Biochemist: The target is a bacterial ParE-like toxin domain-containing protein.

Target sequence: MKSHLTDDFFECFAKLPERIKKLARENYKLWAENPYHPSLSFKRGGKKYPAYSARVGLGWRVLGFRDEDTIVWFWIGSHSEYERMIKGL

Starting nanobody, numbered sequentially along the chain: EVQLVESGGGLVQPGGSLRLSCAASGRTINIQDAGWFRQAPGKGRELVASIFWKSGDTYYPDSVEGRFTISRDNAKRMVYLQMNSLRAEDTAVYYCAAEGAGSTYGSADYWGQGTQVTVSS

Structural biologist: The structures and the direction of every binding change are computed predictions, unconfirmed by measurement.

Biochemist: What does Asp33Leu do in the binder's CDR1?

Structural biologist: Predicted binding is reduced, so the start remains the working design. Neither version can be placed reliably on the target, so contacts offer no explanation.

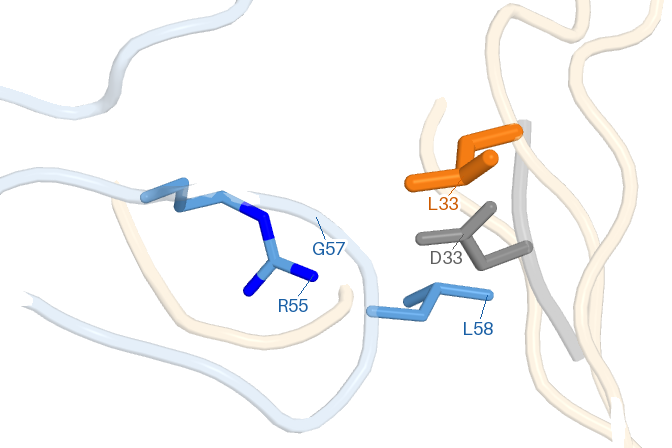
Asp33Leu is shown near target Arg55, Gly57 and Leu58, with the old side chain gray, the new one orange and target residues blue. Each close-up shows one of several predicted models, with close polar atoms joined by dashes; the text counts only contacts that most of the models share.

Biochemist: What about Asp33Gly/Gly106Lys, which also changes CDR3?

Structural biologist: The predicted effect is negative, and both are dropped. The binding orientation stays uncertain, and neither mutation can be blamed individually.

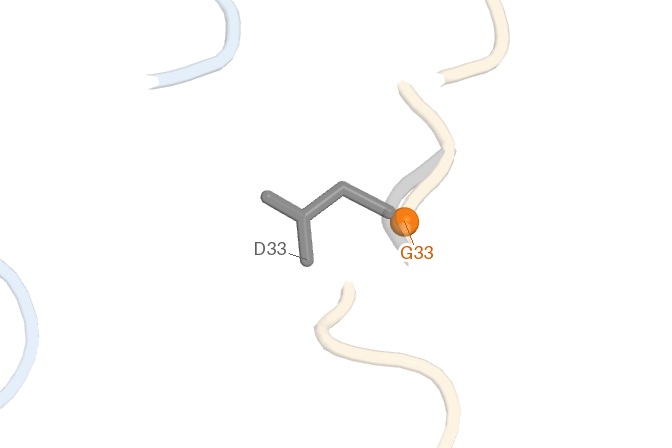
Asp33Gly is shown with the old binder laid onto the new pose and no target residue close enough to draw.

Biochemist: And Gly106Tyr alone?

Structural biologist: Predicted binding is essentially unchanged, so Gly106 stays. There is still no dependable model of the complex to interpret.

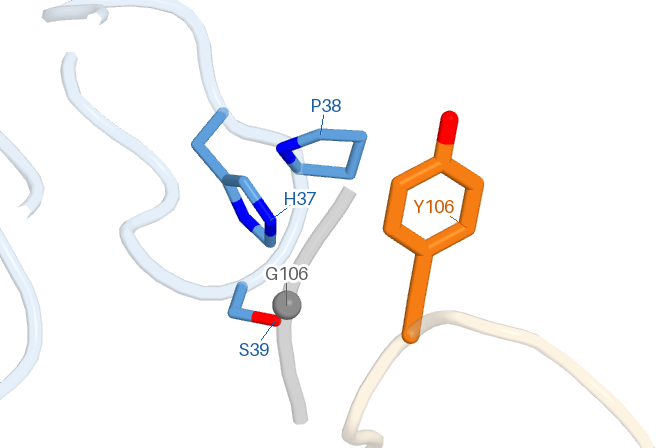
Gly106Tyr is shown near target His37, Pro38 and Ser39, with the old binder overlaid on the new pose.

Biochemist: How does Asp33Glu fare?

Structural biologist: Predicted binding is improved, and this becomes the working design. A credible complex emerges, with Glu33 resting against target loop residues Gly57 and Leu58 and hydrogen bonding to the Leu58 backbone. Glutamate keeps aspartate's charge but is one methylene longer, which probably lets it reach that backbone. Leucine's side chain could not form this bond.

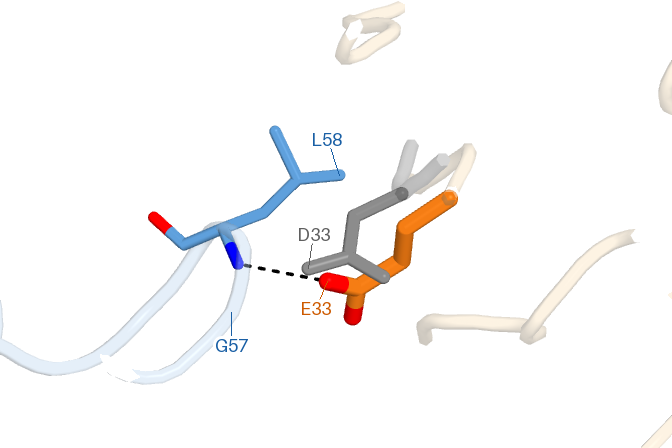
Asp33Glu is shown beside target Gly57 and Leu58.

Biochemist: With Glu33 in place, what does Gly106Tyr do?

Structural biologist: The predicted effect is about neutral, so it is not kept. Glycine only grazes target Pro38, whereas tyrosine lies against it, and binder Ser50 gains a hydrogen bond to target Arg19. These added contacts bring no evident benefit.

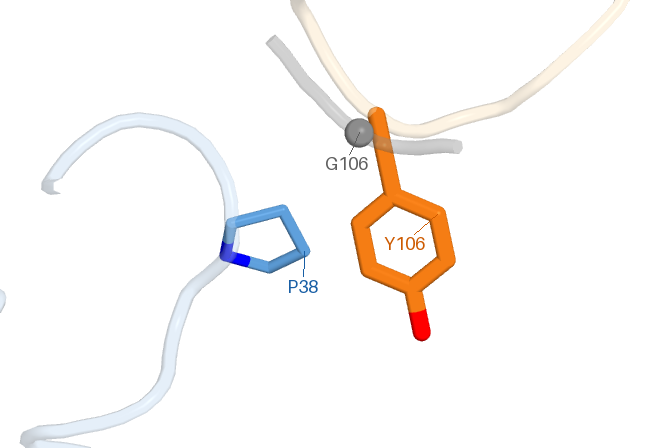
Gly106Tyr is shown beside target Pro38, with the old binder overlaid on the new pose.

Biochemist: What happens with the CDR3 charge reversal Glu99Arg?

Structural biologist: The predicted effect is positive, and Arg99 is carried forward. Glu99 touched target Leu58 and formed a salt bridge with target Arg55. Arginine contacts both and adds target Gly57, though it brings two positive charges close together. Elsewhere, binder Phe52 gains contact with target Ile20, while binder Asp109 loses a salt bridge to target Arg61. Better packing may outweigh the electrostatic cost.

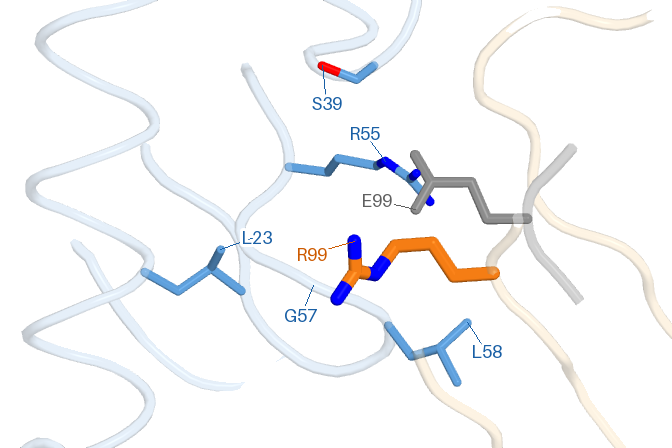
Glu99Arg is shown with target Leu23, Ser39, Arg55, Gly57 and Leu58.

Biochemist: And Ser107Ala, further along CDR3?

Structural biologist: It reduces predicted binding and is discarded. Serine sits against target Ser39, while alanine makes no lasting contact, suggesting that the hydroxyl helps serine engage that loop.

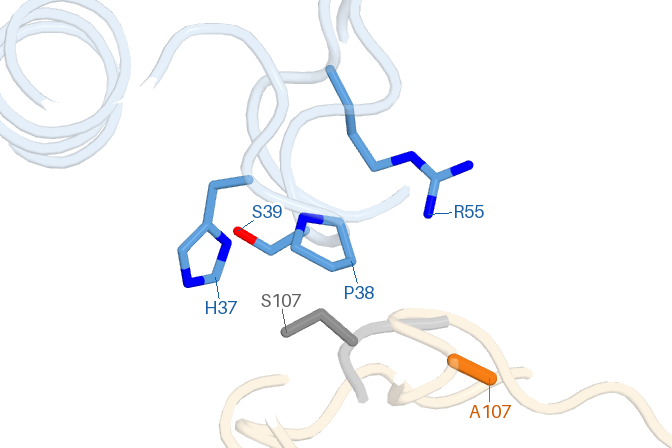
Ser107Ala is shown with target His37, Pro38, Ser39 and Arg55.

Biochemist: What comes of Lys54Asp/Ser107Tyr?

Structural biologist: Predicted binding is improved, and both join the working design. Position 54, in CDR2, has no persistent target contact before or after. Tyr107 keeps the contact with target Ser39 and extends to Pro38, whose ring suits an aromatic partner. That could explain the gain, but the mutations arrive together, so neither earns separate credit.

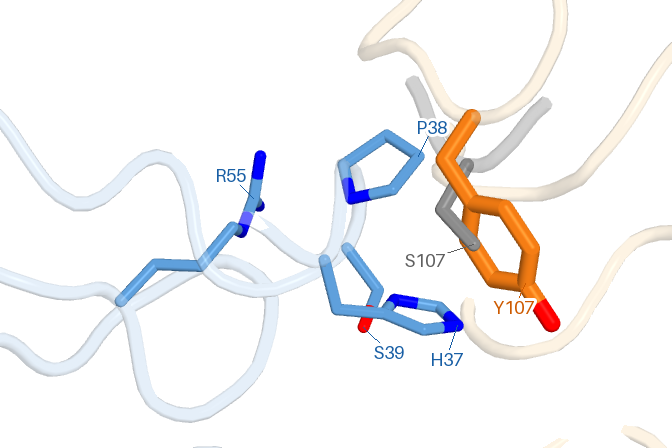
Ser107Tyr is shown with target His37, Pro38, Ser39 and Arg55.

Biochemist: How about Ala34Met in CDR1?

Structural biologist: Its predicted effect is negative, so Ala34 stays. Both side chains merely brush target Leu58, and binder Tyr107 even gains a backbone hydrogen bond to target Arg55. The contacts do not explain the loss.

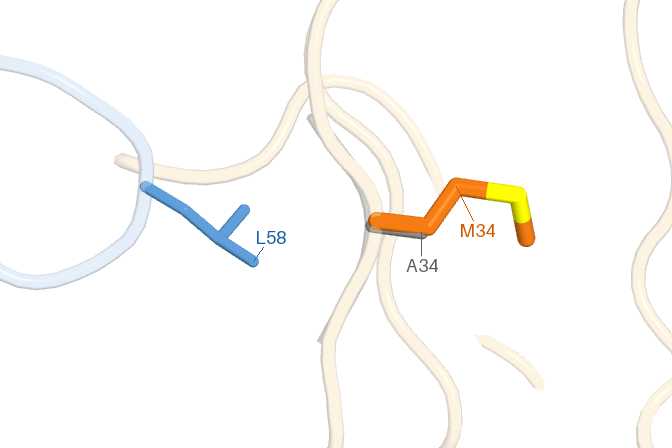
Ala34Met is shown near target Leu58.

Biochemist: What does Asp57Thr do in CDR2?

Structural biologist: Predicted binding is reduced, and Asp57 is retained. Both residues touch Arg19 on a target helix, but only aspartate forms a salt bridge with it. Losing that charge pairing is the likely cost.

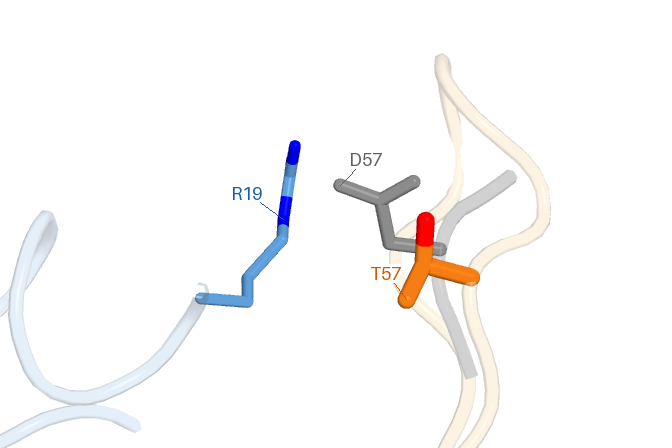
Asp57Thr is shown beside target Arg19.

Biochemist: And Phe52Arg, in the same loop?

Structural biologist: The predicted effect is strongly negative, so Phe52 stays. Its ring lies across target Arg19, Ile20 and Leu23, whereas the arginine design has no reliable placement. A positive side chain probably suits neither this hydrophobic patch nor the neighboring Arg19.

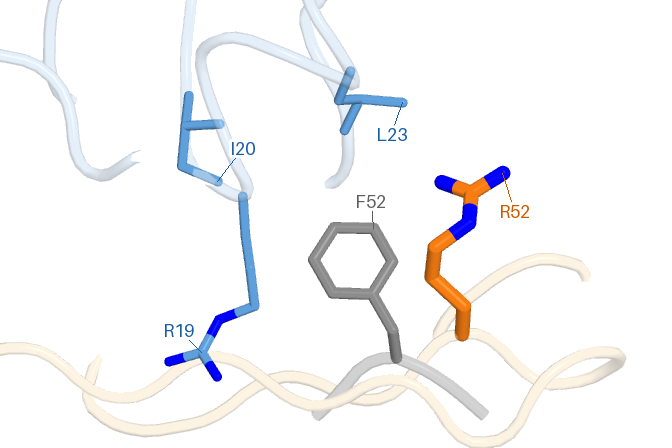
Phe52Arg is shown with target Arg19, Ile20 and Leu23.

Biochemist: What does the reversion Glu33Asp do at this stage?

Structural biologist: Predicted binding is greatly reduced, and Glu33 is kept. Glutamate touches target Leu58 and hydrogen bonds to its backbone; with aspartate, the whole complex becomes uncertain again. Since the charge is identical, this supports the idea that reach matters.

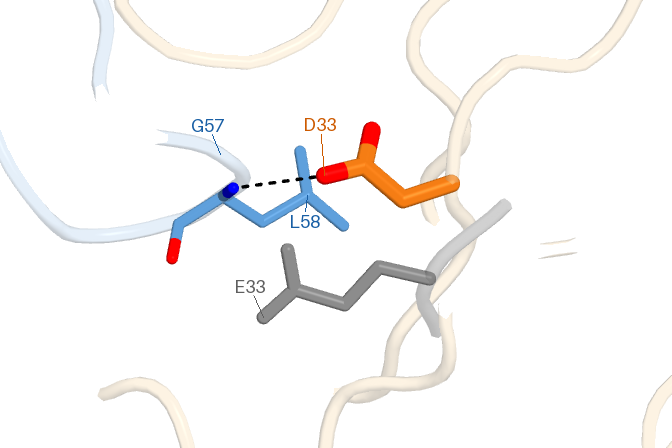
Glu33Asp is shown beside target Gly57 and Leu58.

Biochemist: How does the design with Tyr59Gln/Ala98Tyr fare?

Structural biologist: The predicted effect is large and negative, so neither is adopted. In CDR2, Tyr59 contacts target Pro17 and Trp60, while glutamine keeps only Trp60. In CDR3, Ala98 skims target Leu58, while tyrosine finds no stable contact. Lost aromatic packing, poorly accommodated bulk or both could be responsible.

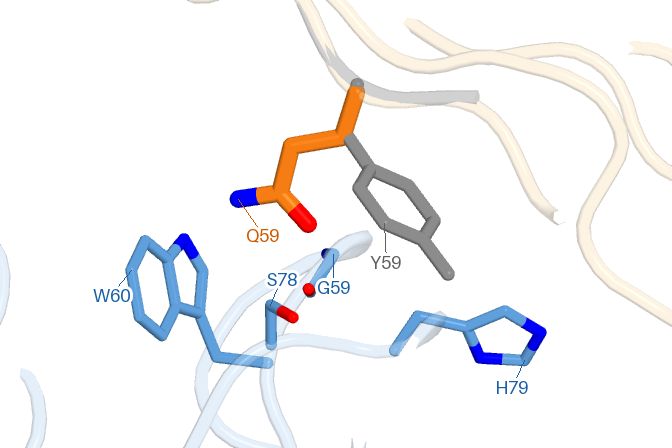
Tyr59Gln is shown with target Gly59, Trp60, Ser78 and His79, with the old binder overlaid on the new pose.

Biochemist: What about Asp109Asn in CDR3?

Structural biologist: It improves predicted binding and enters the working design. Aspartate's salt bridge with target Arg55 gives way to contact between asparagine and target Leu58. A neutral amide may be easier to bury beside that hydrophobic side chain than a carboxylate.

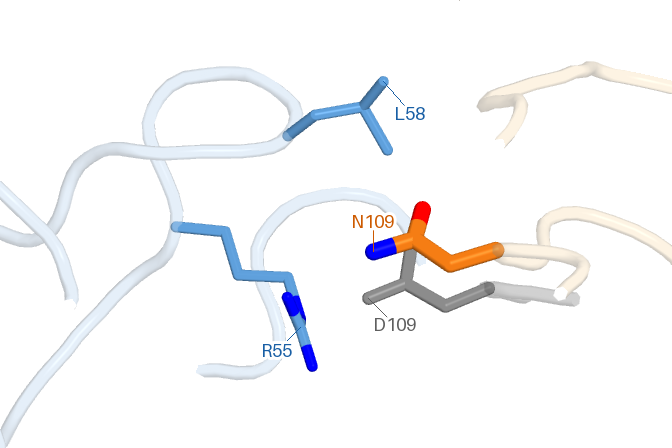
Asp109Asn is shown with target Arg55 and Leu58.

Biochemist: And Phe52Leu/Tyr107Phe?

Structural biologist: Predicted binding is sharply reduced, and both are rejected. Beforehand, Phe52 covers target Arg19, Ile20 and Leu23, and Tyr107 touches target His37 and Ser39. Afterward, no trustworthy complex emerges. The ring at 52 or the hydroxyl at 107 may matter, but this design cannot separate them.

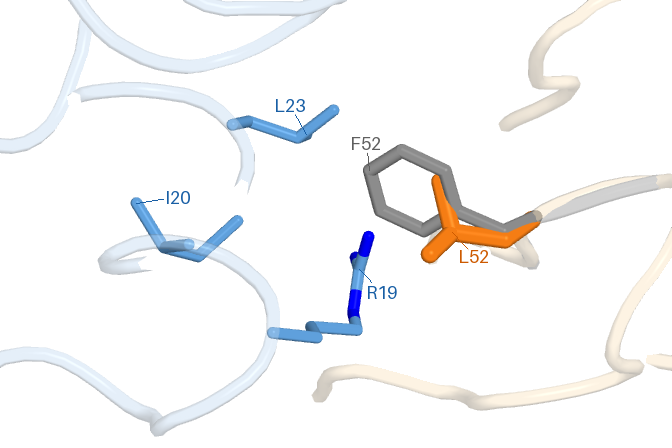
Phe52Leu is shown with target Arg19, Ile20 and Leu23.

Biochemist: What does Gly106Tyr do in the present working design?

Structural biologist: Here the predicted effect is positive, and it is kept. Glycine has no consistent target contact, while tyrosine settles against target His37 and Pro38. Binder Tyr107 trades its packing against His37 and Ser39 for a backbone hydrogen bond to Ser39. Binder Arg99 gains a hydrogen bond to the target's Ser39 backbone, while again approaching the positive Arg55. Since this mutation was neutral earlier, its benefit probably depends on the intervening changes.

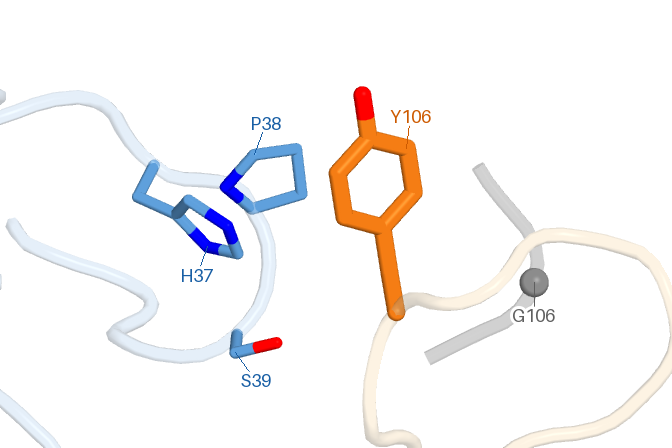
Gly106Tyr is shown with target His37, Pro38 and Ser39, with the old binder overlaid on the new pose.

Biochemist: Which design is best overall?

Structural biologist: The one carrying Asp33Glu/Lys54Asp/Glu99Arg/Gly106Tyr/Ser107Tyr/Asp109Asn. Its predicted binding is greatly improved over the start, and its interface is modelled with confidence.

Final sequence: EVQLVESGGGLVQPGGSLRLSCAASGRTINIQEAGWFRQAPGKGRELVASIFWDSGDTYYPDSVEGRFTISRDNAKRMVYLQMNSLRAEDTAVYYCAARGAGSTYYYANYWGQGTQVTVSS

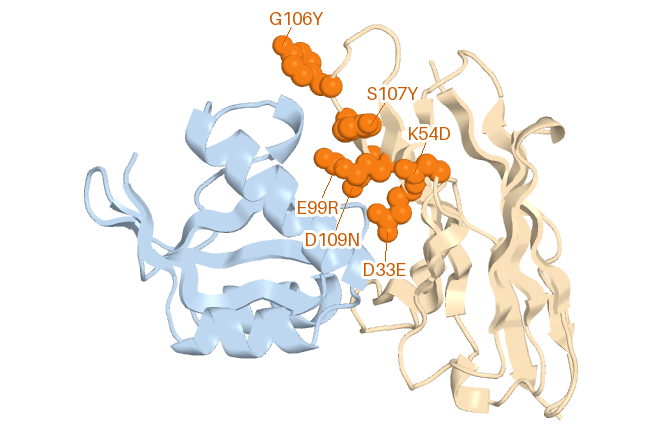
The final complex is shown with the target pale blue, the binder pale orange and side chains that differ from the start as orange spheres.

Biochemist: So what does this target want from a binder?

Structural biologist: The predictions favor surrounding target Leu58. Binder position 33 calls for glutamate, apparently long enough to hydrogen bond to its backbone, while Ala97, Arg99, Asn109 and framework Phe37 gather around it. At 99 and 109, arginine and a neutral amide are preferred to acids, even though those acids can pair with target Arg55.

At the target helix bearing Arg19, Ile20 and Leu23, the predictions favor hydrophobic phenylalanine at binder position 52 and aspartate at 57, although the final model shows Asp57 touching Arg19 without the salt bridge. Binder Tyr59 spans target Pro17 and Trp60, and tyrosines at 106 and 107 suit the target's His37 to Ser39 loop. The evidence for tyrosine at 59 and 107 comes from paired mutations, and Tyr106 helps only in the later background.

The predictions argue against shortening Glu33, putting arginine at 52, replacing Asp57 with threonine or enlarging Ala34 to methionine. They also caution against judging a mutation by charge pairing or added contacts alone.